Scientist: The target is a bacterial helix-turn-helix conjugative transposon-like domain-containing protein: MDKETAKKILEIMLTADGGCEFCVRELYLKFIKEFPEYAYLARKMYREEFNQELIIEELAKNHKRSRSCQ

The starting antibody Fv, numbered sequentially along each chain, is: VH: EVQLVESGGDLVKPGGSLKLSCAASGFTFSKAIMSWVRQTPDKRLEWVATILFSGLVKYYPDTVKGRFTISRDNAKNTLYLQMSSLKSEDTAMYYCTRDMRVNGYFTNSFGYWGQGTSVTVSS VL: NIMMTQSPSSLAVSAGEKVTMNCKSSQSLLNSGIGKNYLAWYQQKPGQSPKLLIYWASSRDSGVPDRFTGSGSGTDFTLTISSVQTEDLAVYYCHQGLYIYSHTFGGGTKLEIK

Predicted starting complex, target first:
């Protein structure tokens, strides 16, 4: 998978369920698990959109109870 | 203040081509989802194209797919619509539109509209 | 493809009267993940571009007067103007955007003031 295709996929994911940060975070974490070579791109695009770092370990610890975009 | 200014509308013959432009200001253009919506002479509104942030992802209805190309130049804050193989049913006022977000969420609504540019396809 | 049907196609009322117009979709517009109906209403006054009035079926856009109320869910939606003003002379369009890759407008309701 080339970088252009990876960027397209990540842009589509930014619009998931109205662009809810929780939903996008979950999709980006799954993307990084499958395509770790593009983790830098996913983290960059997440930061640019939400002004937050996509922190895999910390997010998993602190947000297990939240499963809704509301 | 959000401003969207369309240009490039003209009278063209069937089978012809035309490129529309939309100059945007008053917002971070590269973070907006942009669309074209047209209004036909009978006053019906029809969505024409949508383009995501970087310009890599584009969506079209079947009525224009393969004939129209939406594009953007984020360095120039400009949205484009390249139209080819024009038909009489493409006659319309063409509006540039920007998305609207509420608390970071996309509403999938056309939150801002330009004044439009008129395209007439006639023999 | 989601079809949108508006009714009536036109109506005329006196200033101060209540107006109700309807919009029906061929499929539910509810996104259950975020609990919102992706139905919008637009106002187009003579000689002007459309203007967003209502998003998510019932939320007023900034600066939209309180007399405009959107309601409904699923497939059946209503725009109500509680006390029509002369400046409300316009065509009103409903629009579905359930998915970012597909948009459909209703045929419009023309509101005239007697």
């Amino acid at each position: 998978m080339d970088k252009e295709t990876a960027k397209k996929i990540l842009e589509i994911m930014l619009t998931a369920d109205g662009g809810c940060e929780f939903c996008v975070r979950e999709l980006y974490l799954k993307f990084i698990k499958e395509f770790p070579e593009y983790a830098y791109l996913a983290r960059k695009m997440y930061r640019e959109e939400f002004n937050q770092e996509l922190i895999i370990e910390e997010l998993a610890k602190n947000h297990k109870r939240s499963r809704s975009c509301q | 203040e959000v401003q969207l200014v369309e240009s490039g509308g003209d009278l063209v013959k069937p089978g012809g081509s035309l490129k529309l432009s939309c100059a945007a200001s008053g917002f971070t253009f590269s973070k907006a989802i942009m669309s074209w919506v047209r209004q036909t002479p009978d006053k019906r509104l029809e969505w024409v194209a949508t383009i995501l942030f970087s310009g890599l992802v584009k969506y079209y209805p079947d009525t224009v797919k393969g004939r129209f190309t939406i594009s953007r130049d984020n360095a120039k804050n400009t949205l484009y619509l390249q139209m080819s193989s024009l038909k009489s049913e493409d006659t319309a006022m063409y509006y540039c539109t920007r998305d609207m977000r509420v608390n970071g969420y996309f509403t999938n609504s056309f939150g801002y509209w330009g004044q439009g540019t008129s395209v007439t396809v006639s023999s | 493809n989601i079809m949108m049907t508006q009714s009536p196609s036109s109506l005329a009322v006196s200033a101060g009267e209540k107006v109700t117009m309807n919009c029906k979709s061929s499929q539910s517009l509810l996104n259950s993940g975020i609990g919102k109906n992706y139905l919008a209403w637009y106002q187009q006054k003579p000689g002007q571009s459309p203007k967003l009035l209502i998003y998510w079926a019932s939320s007023r856009d900034s600066g939209v007067p309180d007399r405009f109320t959107g309601s409904g869910s699923g497939t059946d939606f209503t725009l109500t103007i509680s006390s029509v003003q002369t400046e409300d002379l316009a065509v009103y369009y409903c629009h579905q955007g359930l998915y970012i890759y597909s948009h459909t407008f209703g045929g419009g309701t023309k509101l005239e003031i007697k």

Colleague: All structures and binding outcomes here are computed predictions about the interface, untested by experiment.

Scientist: What happens with VH S54R, L56E and Y105T?

Colleague: Predicted binding is greatly reduced. Originally, in CDR-H2, S54 hydrogen-bonds to target E11 and L56 lies against target E4, K7 and K8. In CDR-H3, Y105 touches target C20 and hydrogen-bonds to the C69 backbone. The candidate cannot be placed reliably, and no single mutation can be blamed.

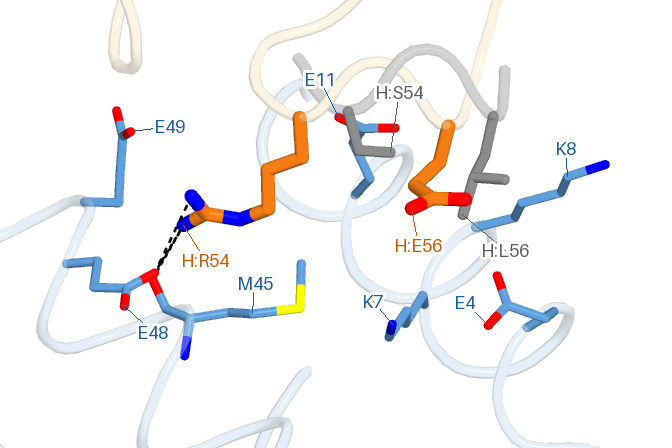
VH L56E and S54R near target E4, K7, K8 and E11, with old side chains gray, new ones orange and target residues blue. Here and below, any dashes link polar atoms that lie close in one sampled model; the text counts only contacts that most of the models share.

Scientist: And VH L52F with F106W?

Colleague: That pair is predicted to weaken binding. In CDR-H2, F52 adds target I12 and T15 to leucine's E11 contact. In CDR-H3, W106 keeps target T15 and the backbone hydrogen bond to G18, but stops packing against G18 and G19. Tryptophan may fit this glycine loop poorly, though either mutation could be responsible.

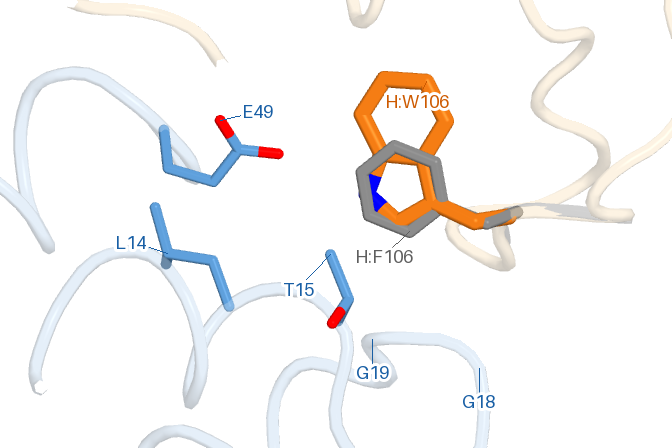
VH F106W beside target T15, G18 and G19.

Scientist: How about VH G104K with VL Y38M?

Colleague: Predicted binding is essentially unchanged, so the parent sequence stays. VH G104 grazes target G18 and G19, whereas lysine hydrogen-bonds to the target E49 backbone. VL position 38, in CDR-L1, loses its faint contact with target G18. The new bond brings no net benefit.

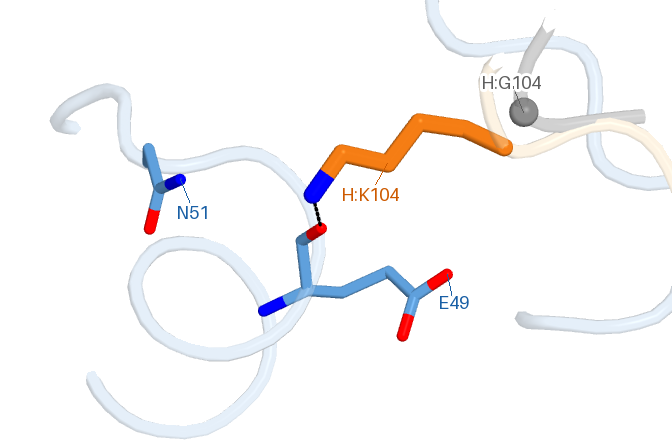
VH G104K with target E49 and N51.

Scientist: What do VH S54N and Y59H do?

Colleague: They are predicted to be severely damaging, leaving no dependable binding geometry. In the parent sequence, VH Y59 only brushes target I12, while VH S54 hydrogen-bonds to target E11. Disturbing the small serine's fit seems the likelier cause, but the pair cannot establish that.

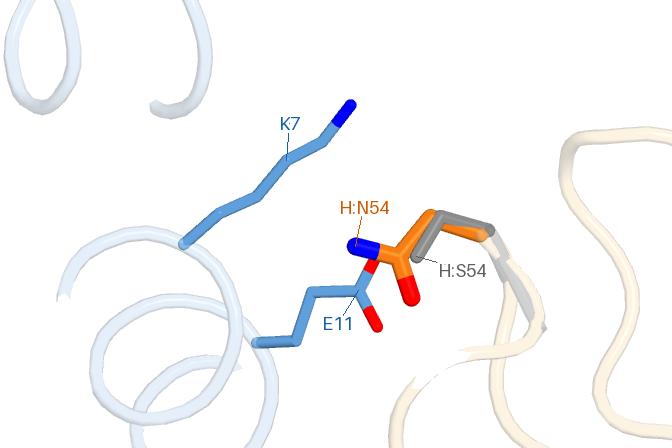
VH S54N overlaid on the parent sequence's pose, near target K7 and E11.

Scientist: What about VH Y105M alone?

Colleague: It is predicted to strengthen binding, and this candidate becomes the parent sequence. Tyrosine's packing against target C20 and its bond to the C69 backbone give way to glancing contacts with target D17 and G18. Methionine is more flexible, but these contacts don't explain the gain.

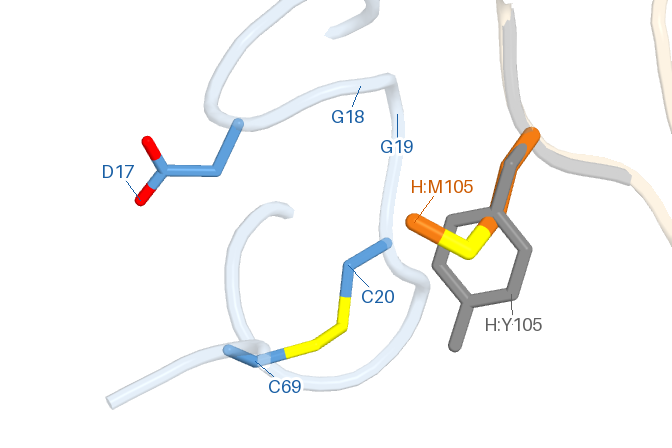
VH Y105M among target D17, G18, C20 and C69.

Scientist: How does VH F106H fare on that background?

Colleague: It is predicted to be tolerated, without enough benefit to be kept. Histidine retains the packing and backbone bond with target G18 while losing phenylalanine's contacts with target T15 and G19, which suggests those are dispensable.

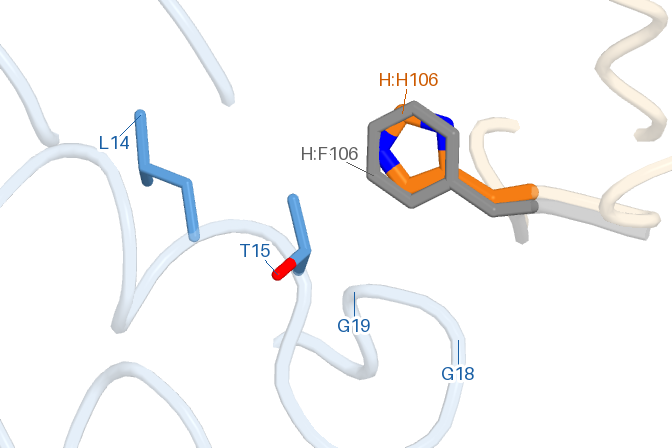
VH F106H alongside target T15, G18 and G19.

Scientist: And VH L56V together with VL I34Y?

Colleague: This candidate is expected to be a weaker binder. The shorter valine touches target K7 and K8, where leucine reaches E4 and K7. In CDR-L1, tyrosine keeps target C69 but exchanges D17 for Q70. Either shift might be costly, despite a new contact between VL I100 and target T15.

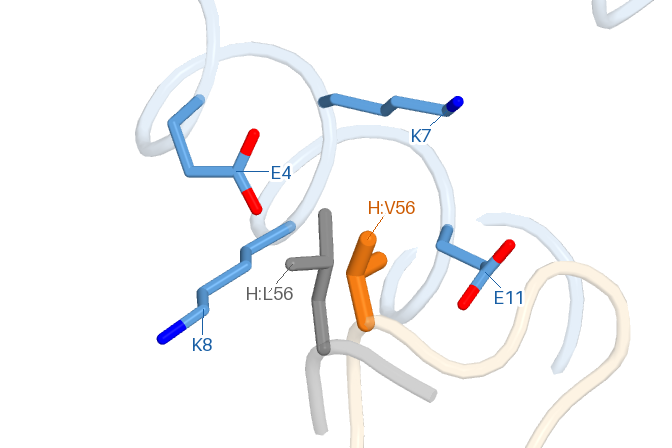
VH L56V near target E4, K7 and K8.

Scientist: What comes of VH L52M and F53Y?

Colleague: Predicted binding falls sharply. In the parent sequence, these CDR-H2 neighbours rest on a target helix, L52 against T15 and F53 against E11 and L14. A reshaped side chain or an added hydroxyl could upset that packing, but there is no trustworthy model of the complex to show how.

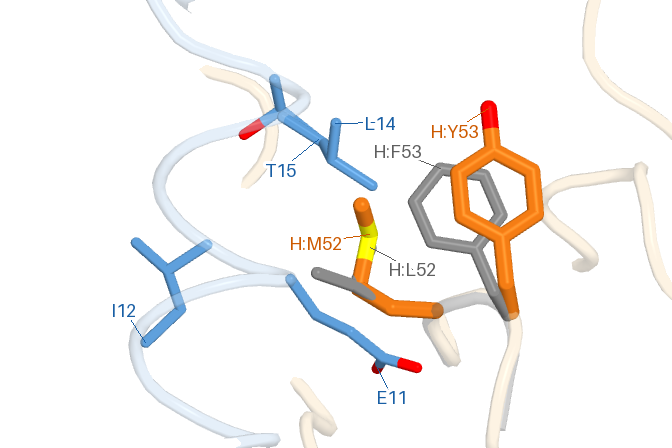
VH F53Y and L52M superimposed on the parent sequence's pose, with target E11, L14 and T15.

Scientist: What about VH V57R with G104F?

Colleague: The result is expected to be a far weaker binder, with no convincing placement on the target. VH V57 normally nestles against target K8 and I12, and VH G104 skims target G18 and G19. Both mutations add bulk, and arginine would bring positive charge near K8, so crowding or repulsion is plausible.

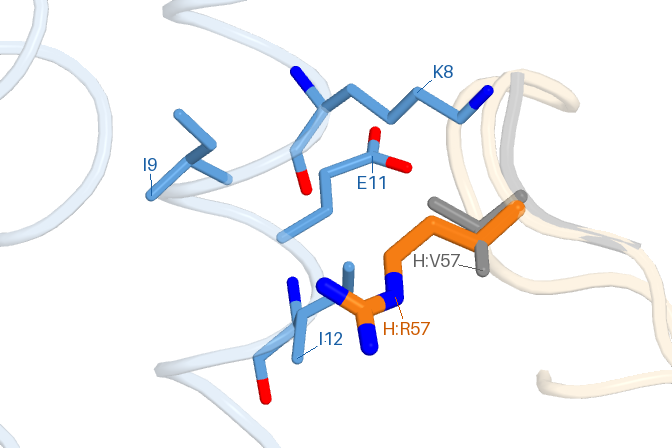
VH V57R laid onto the parent sequence's pose, beside target K8 and I12.

Scientist: And VH Y59A?

Colleague: Predicted binding is about the same, and the mutation isn't carried forward. Removing this CDR-H2 ring loses only a marginal contact with target I12, while VH L52 picks up target E11. The ring appears unnecessary, adding to the suspicion on VH S54N in the earlier pair.

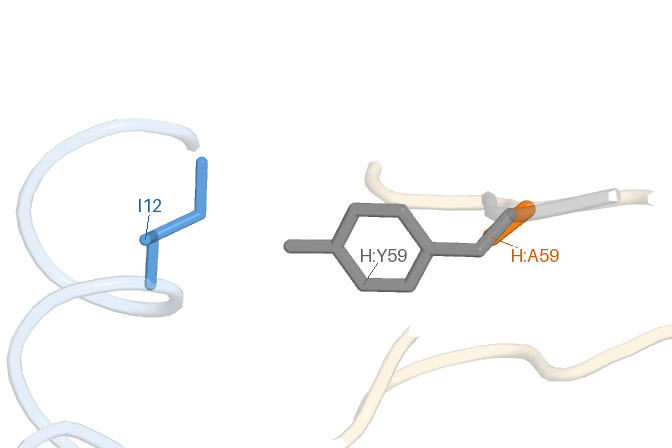
VH Y59A with target I12.

Scientist: What does VH F53R do?

Colleague: It is predicted to weaken binding drastically. Phenylalanine lies against target E11 and L14, and although arginine might conceivably pair with the glutamate, no reliable arrangement emerges. This single mutation suggests that the site needs hydrophobic packing more than complementary charge.

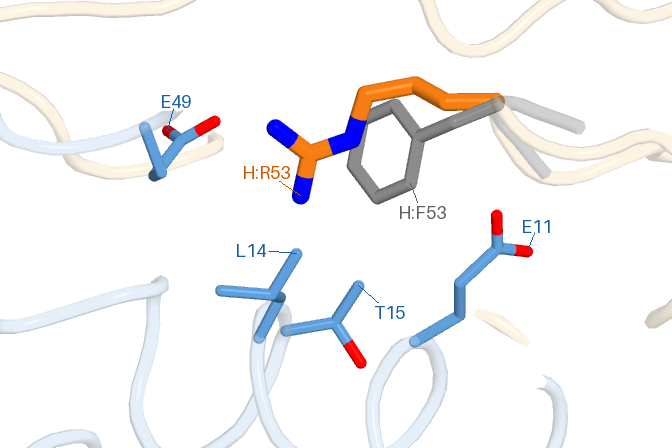
VH F53R overlaid on the parent sequence's pose, near target E11, L14 and T15.

Scientist: How about VH R101Q with VL I34V?

Colleague: Together they are predicted to be highly damaging, and the binding geometry becomes uncertain. Neutral glutamine cannot reproduce the salt bridge from CDR-H3 R101 to target E49. Valine shortens the VL side chain that meets target D17 and C69. Either loss could matter.

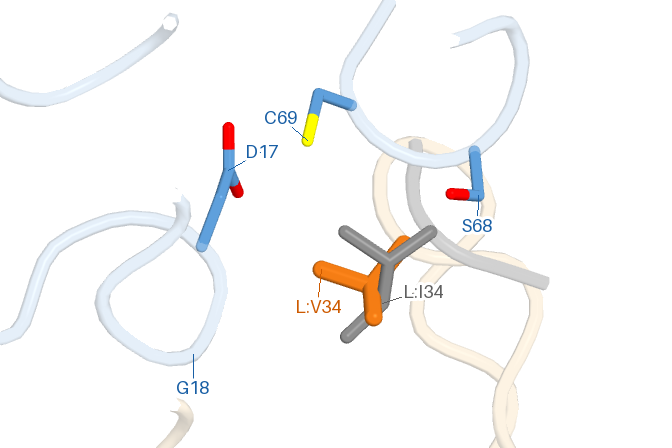
VL I34V placed on the parent sequence's pose, beside target D17 and C69.

Scientist: And VH F106Y with VL Y101D?

Colleague: Predicted binding is improved, and both enter the parent sequence. VH Y106 preserves phenylalanine's contacts with target T15, G18 and G19, including the backbone bond, and adds a hydrogen bond to target E49. VL position 101, in CDR-L3, has no persistent contact before or after. The new hydroxyl probably helps, although its effect isn't isolated.

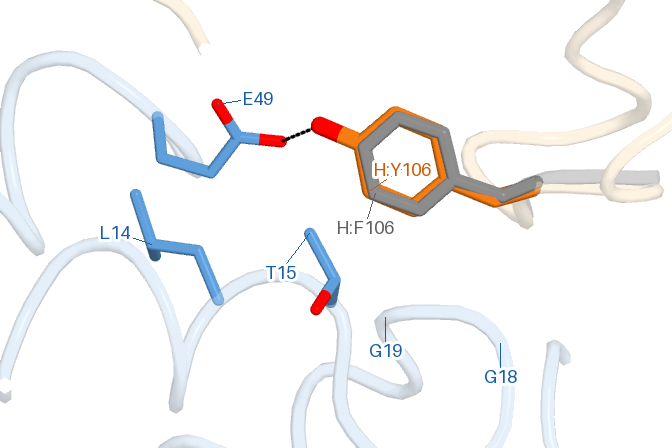
VH F106Y among target T15, G18, G19 and E49.

Scientist: What happens with VH M100L and R101K plus VL Y38F?

Colleague: The combination is predicted to be advantageous, and all three are kept. Lysine maintains the salt bridge to target E49, suggesting that either positive side chain serves. VH position 100 still makes no lasting contact, and VL F38 grazes target G18 where tyrosine also brushes D17. Meanwhile, VH Y106 gains packing against target E49 and loses T15 and G19. That shift may contribute, but the credit can't be divided.

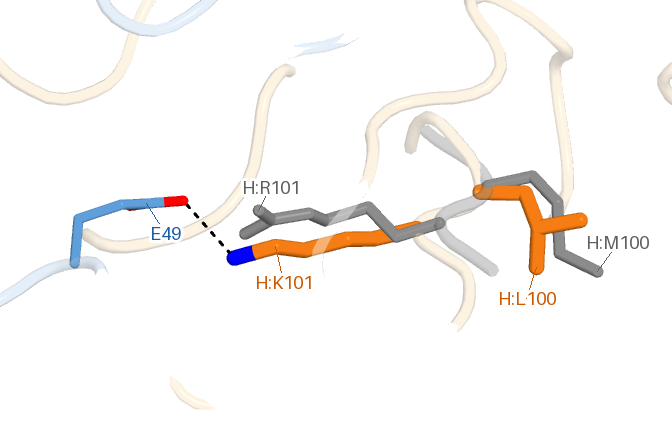
VH R101K and M100L with target E49.

Scientist: What about VH S30D with VL N31Q?

Colleague: Predicted binding is reduced, so neither is retained. VH position 30, in CDR-H1, has no stable target contact either way. In CDR-L1, N31 hydrogen-bonds to target D17, whereas glutamine merely brushes it. The longer amide probably misaligns that bond, though the aspartate may also contribute.

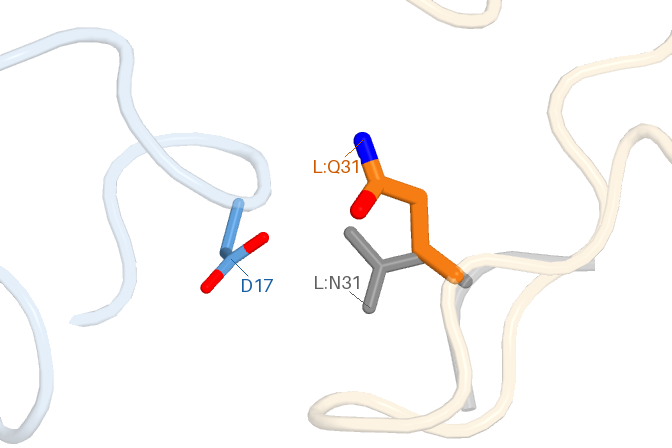
VL N31Q beside target D17.

Scientist: Which candidate is best overall?

Colleague: The one carrying VH M100L, R101K, Y105M and F106Y with VL Y38F and Y101D. It is expected to be a much stronger binder than the start, with moderate confidence in its modelled interface. Its sequence is: VH: EVQLVESGGDLVKPGGSLKLSCAASGFTFSKAIMSWVRQTPDKRLEWVATILFSGLVKYYPDTVKGRFTISRDNAKNTLYLQMSSLKSEDTAMYYCTRDLKVNGMYTNSFGYWGQGTSVTVSS VL: NIMMTQSPSSLAVSAGEKVTMNCKSSQSLLNSGIGKNFLAWYQQKPGQSPKLLIYWASSRDSGVPDRFTGSGSGTDFTLTISSVQTEDLAVYYCHQGLYIDSHTFGGGTKLEIK

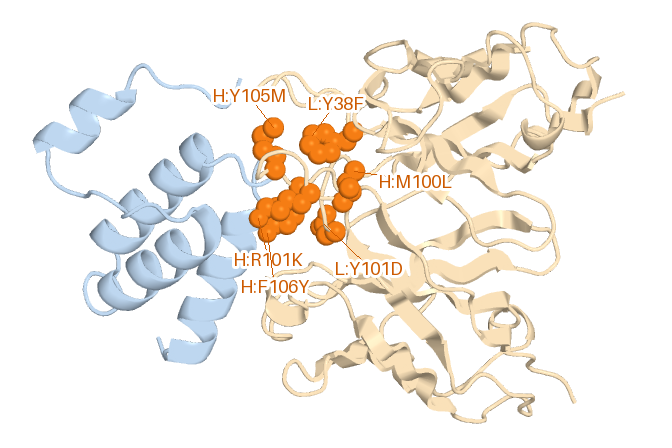
The whole final complex, with the target pale blue, the binder pale orange and side chains that differ from the start as orange spheres.

Scientist: So what does this target want from a binder?

Colleague: Along the target helix from E4 to T15, the predictions favor hydrophobic VH L52, F53, L56 and V57, with small, polar VH S54 bonding to target E11. At target E49, they favor a positive charge at VH 101 and tyrosine at VH 106, whose backbone also bonds to target G18. Methionine is preferred to tyrosine at VH 105, where it ends up against target C20. Around target D17, they favor the short amide of VL N31 and aliphatic VL I34.

The clearest thing to avoid is arginine at VH 53. Combined mutations also caution against enlarging VH 54 or 57, neutralizing VH 101, or reshaping VL 31 and 34.